Student: The target is a bacterial four helix bundle protein: MNYQSYKDLDIYKKAHKLAIEIHELSFKLPKFEMYEEGNQIRRSSKSVTSNIVEGFGRRRYKAEFVRFLTYSLASCDETRDHLDTLFETKSLKDKDKHGYFCEEYDHLGEMITNFIKSVELGHKTRIEDRVVNHKFLEGLWLKK

The starting minibinder is: NEEKEERKLLRYFALYLEIRRKRRRRRAAGGEDDDDDEDFTAEELSELDPREARLFKRFVKEYRAAQ

Here is the predicted structure of the unmutated complex.
């Protein structure tokens, strides 16, 4: 039986955690941001997560999986831009929070990029030592 | 055939986003000021052969124009 779920993916776990933290941060911004950049960053951060879930649901087709993972990466980049805009407009004044989220989203972007590369290249030799991941990759591209 | 072309464009887009992320991290670390609009370096394009590098640059130009 295959126990794999999108919830087992490190990219999902990190994206989901960060989306919750961004959600909480957005309600501490100046009130007008409710309808402006705060709204946009809530949407983009949650899109990182939802695109991972959507890609995973289509994982049987490598092209579809990669497409949605790439959309997720784009949403990650968008969220990163929102953080800078919020800081530069002084809606987000806390330098430590800005630095934390920027580093976390940069790391998430790196993780998603590496995951896409793994999906595209089928790093089977590295994954073959893990039964669950080995079967997962076989399902993705060793089947026609 | 269209699937192979789409995957190539997605790989170019992912590479572009990776370059942007690395440039942001270098700026944050106080390194040289690599503007997102600057030409790509040989190191940034190191995974691409000369033909792919030209196609990648065209893709980025078209993407930027659509923004």
């Amino acid at each position: 039986m295959n126990y794999q779920s999108y919830k087992d993916l490190d990219i999902y776990k990190k994206a989901h955690k960060l989306a919750i933290e961004i959600h909480e941060l957005s309600f501490k911004l100046p009130k007008f941001e409710m309808y402006e950049e705060g709204n946009q960053i809530r949407r983009s951060s949650k899109s990182v997560t939802s695109n991972i879930v959507e890609g995973f649901g289509r994982r049987r087709y490598k092209a579809e999986f990669v497409r949605f993972l790439t959309y997720s990466l784009a949403s990650c980049d968008e969220t990163r831009d929102h953080l800078d805009t919020l800081f530069e407009t002084k809606s987000l004044k806390d330098k430590d929070k800005h630095g934390y989220f920027c580093e976390e989203y940069d790391h998430l972007g790196e993780m998603i990029t590496n995951f896409i590369k793994s999906v595209e290249l089928g790093h089977k030799t590295r994954i073959e030592d893990r039964v669950v991941n080995h079967k997962f990759l076989e399902g993705l591209w060793l089947k026609k | 055939n269209e699937e192979k072309e789409e995957r190539k464009l997605l790989r170019y887009f992912a590479l572009y986003l990776e370059i942007r992320r690395k440039r942001r991290r270098r700026r944050a670390a106080g390194g040289e000021d690599d503007d997102d609009d600057e030409d790509f370096t040989a190191e940034e394009l190191s995974e691409l052969d000369p033909r792919e590098a030209r196609l990648f640059k065209r893709f980025v130009k078209e993407y930027r124009a659509a923004q």

Tutor: Every structure and every change in binding here is predicted by computation, not measured.

Student: What is the verdict on p.Leu17Thr/p.Arg25Lys/p.Glu47Pro in the binder?

Tutor: Strongly detrimental to predicted binding. In the starting binder, Leu17 rests against target Leu73, Ala74 and Asp77, Arg25 forms salt bridges with target Glu103 and Glu110, and loop residue Glu47 has no lasting contact. The mutant cannot be placed reliably. Small, polar threonine may fill leucine's space poorly, but the three mutations are not separated.

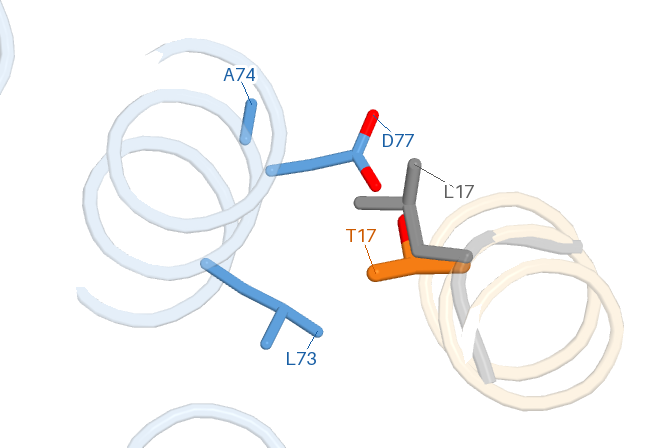
The p.Leu17Thr site, with the old side chain gray, the new one orange, and target Leu73, Ala74 and Asp77 blue. Each close-up shows one of several predicted models, with close polar atoms joined by dashes; the text goes by what most predictions agree on, which may be fewer bonds.

Student: Is binding impaired by p.Glu18Arg?

Tutor: Yes, severely, in the prediction. Binder Glu18, on the first helix, only grazes target Thr113 and Lys117, yet with arginine no convincing complex emerges. Repulsion from that lysine is a plausible cause.

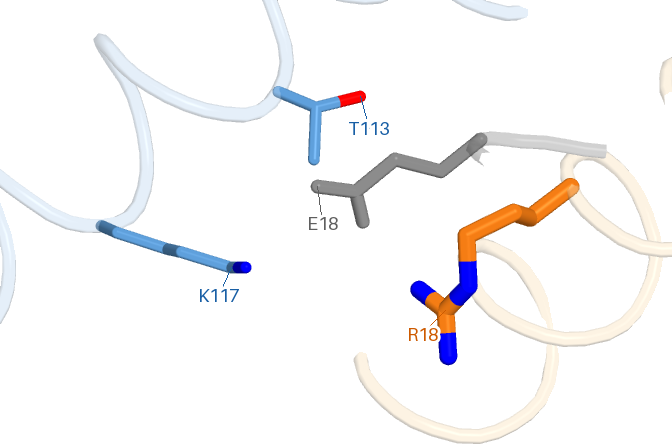
The p.Glu18Arg site beside target Thr113 and Lys117.

Student: Any binding benefit from p.Ala28Arg?

Tutor: Yes, a predicted benefit, making this the running best. Binder Ala28 has no stable contact, whereas arginine reaches from the first helix to target Gly99 and Cys102. The added packing seems to outweigh the nearby positive charge of target Arg80. Elsewhere, binder Arg7 gains a salt bridge to target Glu120.

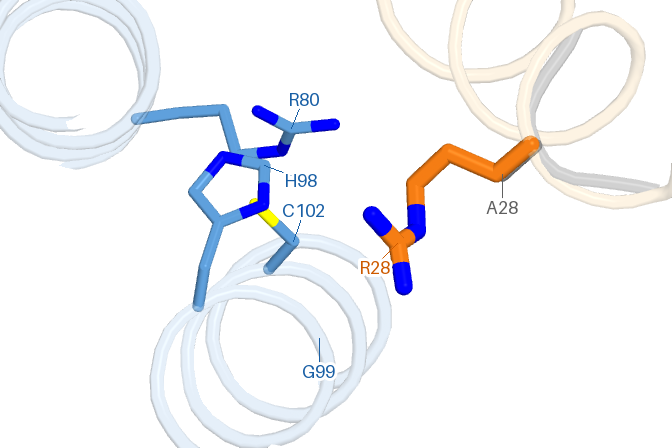
The p.Ala28Arg site with target Arg80, His98, Gly99 and Cys102.

Student: What is the verdict on p.Phe13Pro/p.Leu17Met?

Tutor: Predicted to be highly detrimental. In the running best, binder Phe13 and Leu17 both lean on target Ala74; the mutant has no dependable placement. Proline lacks the backbone hydrogen a helix needs and may distort this one, though methionine could contribute too.

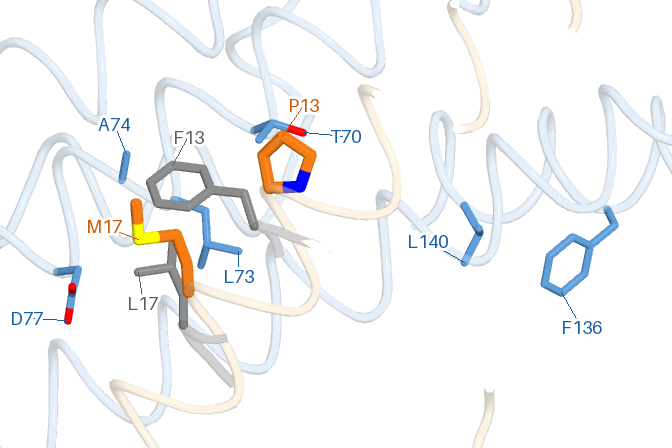
The p.Phe13Pro/p.Leu17Met sites, with target residues including Thr70, Leu73, Ala74 and Asp77.

Student: Is binding impaired by p.Arg7Thr/p.Leu17Ile?

Tutor: Yes, it is computed to weaken. Binder Thr7 loses arginine's bridge to target Glu120, while binder Ile17 keeps target Leu73 and Asp77 but loses Ala74. Isoleucine branches closer to the backbone and may fit less well; either loss could matter.

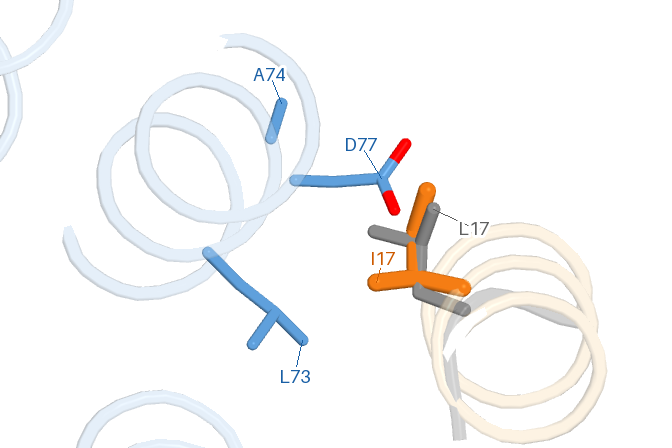
The p.Leu17Ile site against target Leu73, Ala74 and Asp77.

Student: Any benefit from p.Ala14Val/p.Lys22Asn/p.Arg25Lys?

Tutor: Yes, modelled binding improves, and all three carry forward. Binder Val14 packs against target Leu73, which alanine hardly reaches. Binder Lys25 keeps the contact with target Asp106 and the bridge to Glu110, but drops the one to Glu103. Neither residue at binder position 22 engages the target. Extra hydrophobic contact is a likely explanation, though valine is not tested alone.

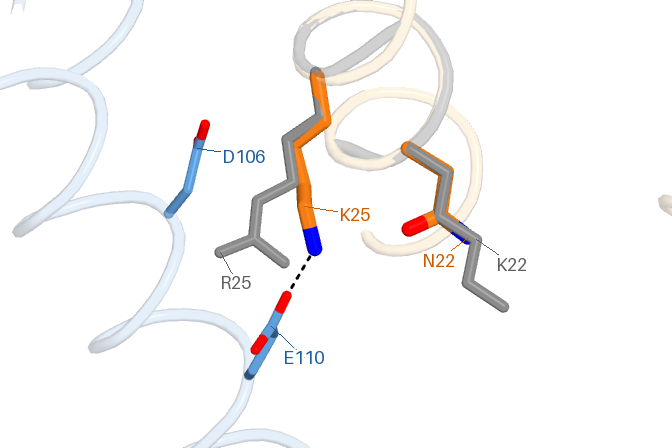
The p.Lys22Asn/p.Arg25Lys sites with target Asp106 and Glu110.

Student: And the verdict on p.Glu6Asp/p.Leu17Val/p.Arg21Trp?

Tutor: Very detrimental, by prediction. In the running best, binder Glu6 pairs with target Arg67, and binder Arg21 lies along target Asp106, Gly109 and Glu110, hydrogen bonding to Thr113. The mutant finds no clear binding arrangement. Shorter side chains at 6 and 17 might fall short of their partners, and a rigid tryptophan might not fit where flexible arginine does.

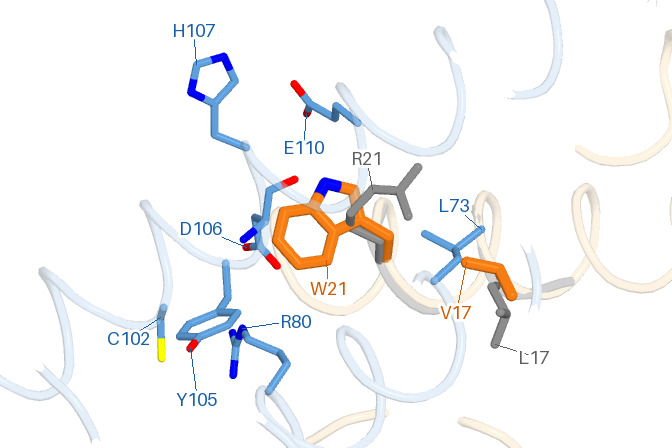
The p.Leu17Val/p.Arg21Trp sites, with target residues including Leu73, Arg80, Asp106 and Glu110.

Student: Does p.Asp37Ser/p.Asp39Val impair binding?

Tutor: No, predicted binding is about the same. These binder loop positions have no persistent target contact before or after, and the running best stands.

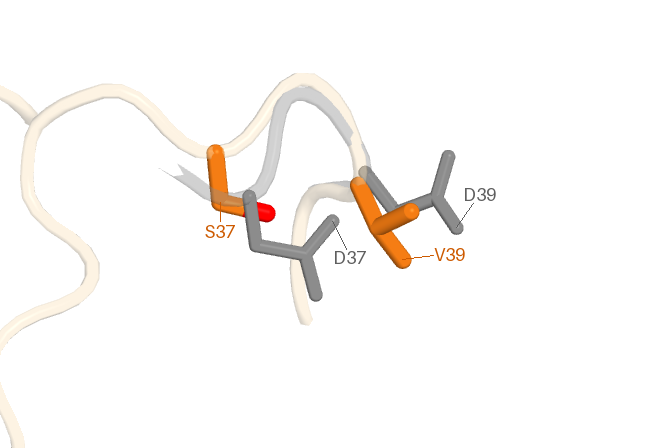
The p.Asp37Ser/p.Asp39Val sites, with no target residue near enough to draw.

Student: Any binding benefit from p.Asn22Lys/p.Asp35Pro/p.Glu47Gln?

Tutor: No real benefit or harm is predicted, so they are not kept. None of these binder positions holds the target in either form. Binder Arg21 and Lys25 lose their contacts with target Glu110, apparently at little cost.

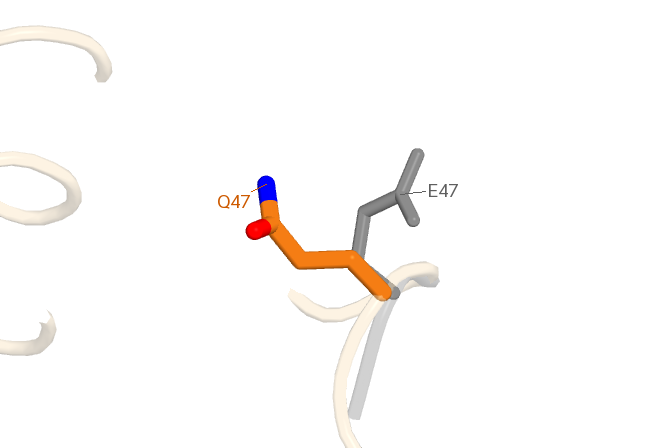
The p.Glu47Gln site, with no target residue close enough to show.

Student: What is the verdict on p.Glu6Ile/p.Leu17Lys/p.Glu47Leu?

Tutor: A large predicted loss, with no trustworthy complex. Binder Ile6 cannot replace glutamate's salt bridge to target Arg67, and binder Lys17 would bring a charge against nonpolar target Leu73 and Ala74. Both are likelier causes than the loop mutation at 47.

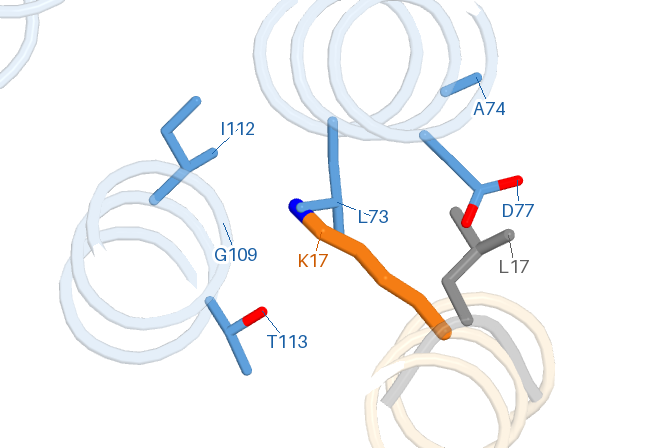
The p.Leu17Lys site, with target residues including Leu73, Ala74 and Asp77.

Student: Is binding impaired by p.Phe13Leu/p.Phe40Tyr?

Tutor: Not at all; it is predicted to be enhanced, and this becomes the running best. Binder Leu13 keeps phenylalanine's contact with target Thr70 but not Ala74, while loop position 40 stays unengaged. Binder Arg20 gains packing on target Asp77 and a bridge to Asp81, and binder Arg27 pairs with target Asp84. Perhaps the smaller leucine lets the helix settle toward these acids, although tyrosine's part is unresolved.

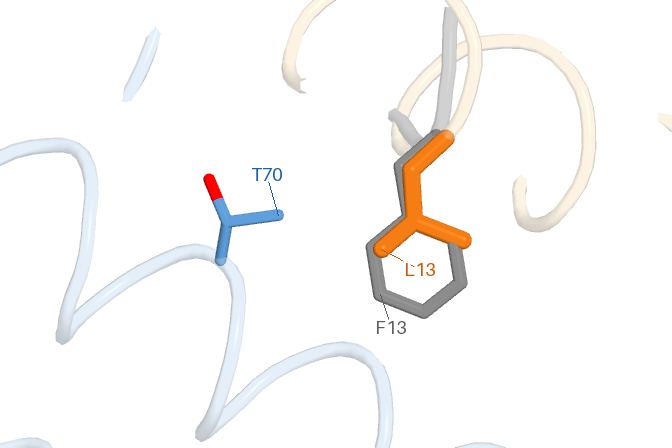
The p.Phe13Leu site beside target Thr70.

Student: Does p.Asp33Gly/p.Glu38Asp bring any benefit?

Tutor: Essentially no benefit and no harm in the prediction. Neither the old nor the new loop residues grip the target, and the running best is unchanged.

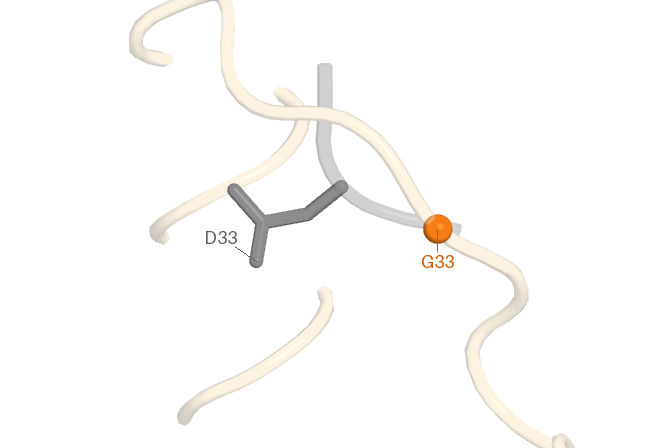
The p.Asp33Gly site, with no target residue within drawing range.

Student: The verdict on p.Asp49Thr?

Tutor: Neutral, as modelled, and not carried forward. This binder loop position has no regular target partner as either aspartate or threonine.

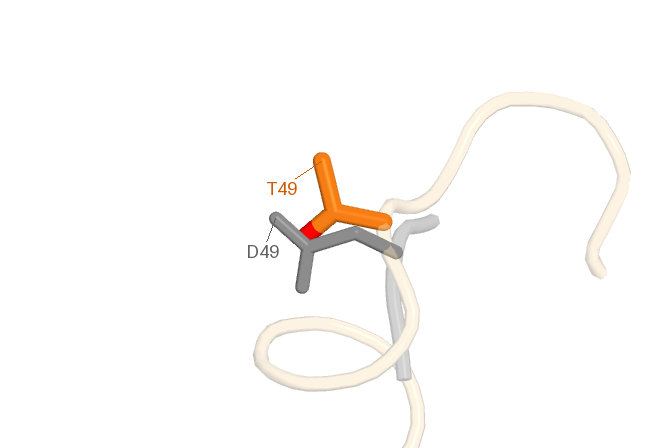
The p.Asp49Thr site, with no target residue near enough to appear.

Student: Is binding impaired by p.Arg7His/p.Leu13His/p.Arg28Thr?

Tutor: Yes, it is expected to suffer. Binder His7 hydrogen bonds to target Glu120, and binder His13 still meets target Thr70. But binder Arg28, which in the running best touches target Cys102 and bridges to Glu103, becomes a threonine that only brushes target Arg80. The binder shifts, and its Arg20 loses target Asp81. The lost salt bridges may outweigh the new hydrogen bond.

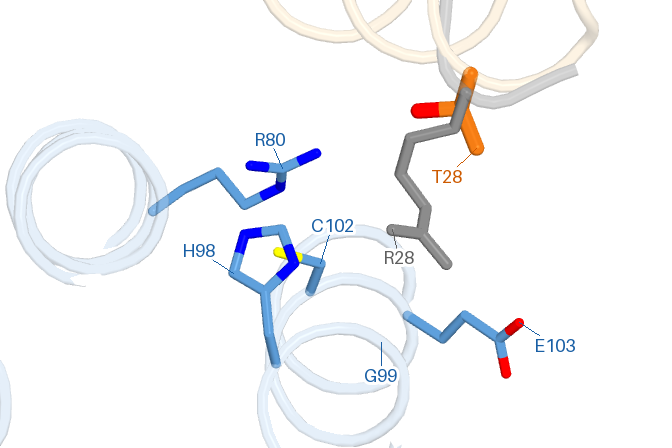
The p.Arg28Thr site with target Arg80, His98, Gly99, Cys102 and Glu103.

Student: Any benefit from p.Leu17Tyr/p.Arg21Ser/p.Lys25Arg?

Tutor: None; the set is a major predicted liability. Binder Tyr17 keeps leucine's partners, and Arg25 adds a hydrogen bond to the backbone of target Asp106. Binder Ser21, however, gives up arginine's broad contact and merely skims that aspartate. Binder Val14 gains target Ile116, while binder Arg20 loses target Asp81. Shortening residue 21 looks costly, though tyrosine's bulk may also matter.

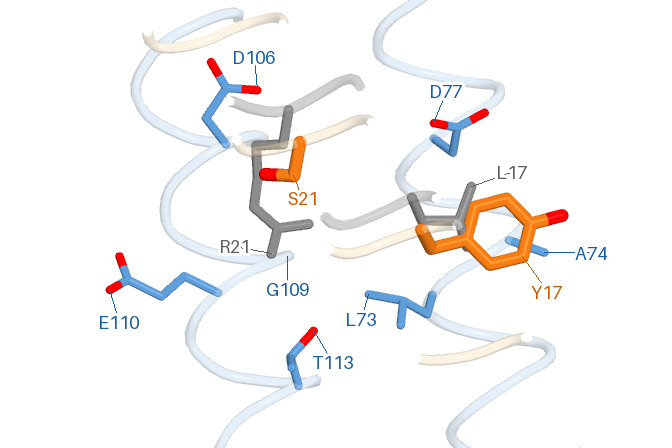
The p.Leu17Tyr/p.Arg21Ser sites, with target residues including Leu73, Asp77, Asp106 and Thr113.

Student: What is the verdict on p.Glu2Ser/p.Arg7Gln/p.Asp35Pro?

Tutor: Beneficial in the prediction, giving a new running best. Binder position 2 stays free, and position 7 trades a faint touch on target Glu120 for one on Ala63. Binder Pro35 removes a negative charge near target Asp84. The binder shifts, and its Arg24 gains a bridge to target Asp81. Relief of repulsion may help: the same proline appears in an earlier neutral design, when binder Asp35 has no such neighbour. Still, no mutation can be credited alone.

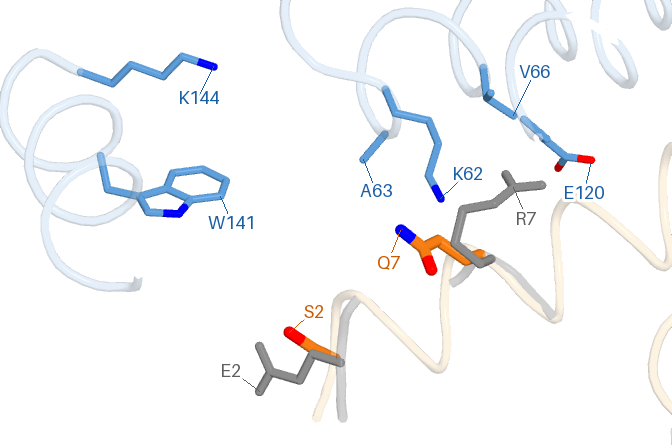
The p.Glu2Ser/p.Arg7Gln sites, with target residues including Lys62, Ala63 and Glu120.

Student: Is binding impaired by p.Glu3Leu/p.Arg20Lys/p.Arg21Gln?

Tutor: Yes, predicted binding falls sharply, and the mutant's placement is uncertain. In the running best, binder Glu3 rests on target Ala63, binder Arg20 bridges target Asp77 and Asp81, and binder Arg21 reaches target Asp106 and Thr113. Lysine keeps the charge but lacks arginine's forked tip, and glutamine is shorter and neutral, so both may serve this acidic surface poorly.

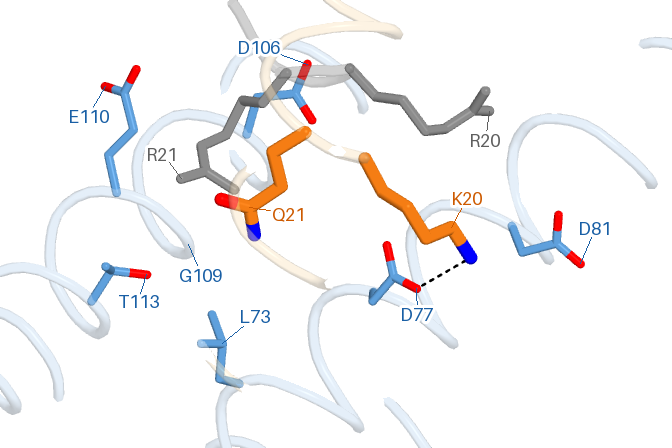
The p.Arg20Lys/p.Arg21Gln sites, with target residues including Asp77, Asp81, Asp106 and Glu110.

Student: Which design is best overall?

Tutor: The one carrying p.Glu2Ser/p.Arg7Gln/p.Phe13Leu/p.Ala14Val/p.Lys22Asn/p.Arg25Lys/p.Ala28Arg/p.Asp35Pro/p.Phe40Tyr. It is predicted to bind far better than the start, with a confidently modelled interface.

Its sequence is: NSEKEEQKLLRYLVLYLEIRRNRRKRRRAGGEDDPDDEDYTAEELSELDPREARLFKRFVKEYRAAQ

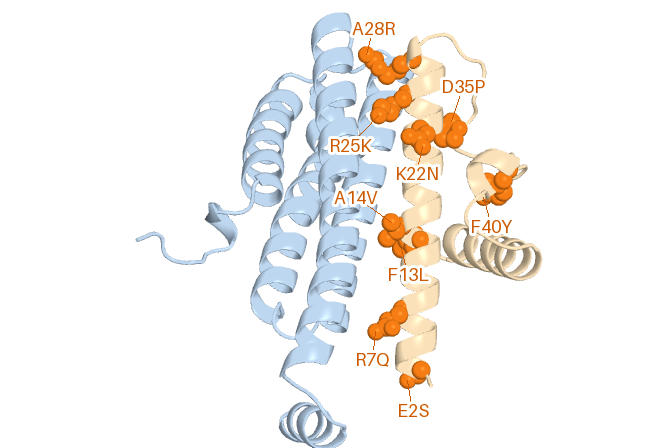
The whole final complex, with the target pale blue, the binder pale orange and side chains that differ from the start as orange spheres.

Student: What does this target want from a binder?

Tutor: The predictions favor one long helix with a nonpolar middle and charged flanks. Binder Leu10, Leu13, Val14 and Leu17 cover the patch around target Thr70, Leu73 and Ala74, where moderately sized aliphatic side chains appear to suit.

Further along, they favor long, positive side chains. Binder Arg20, Arg24 and Arg27 meet the row of target Asp77, Asp81 and Asp84, while binder Arg21, Lys25 and Arg28 meet the stretch bearing target Glu103, Asp106 and Glu110. Elsewhere, charge is matched locally: binder Glu6, Arg11 and Glu18 pair with target Arg67, Glu120 and Lys117, respectively.

They disfavor arginine at binder position 18. Every design replacing binder Leu17 or Arg21 also fares worse, though always with other mutations present. With that same caveat, the predictions argue against proline within the contact helix, a short residue at 28, and an acidic loop residue close to target Asp84. Loop mutations away from the target generally change little.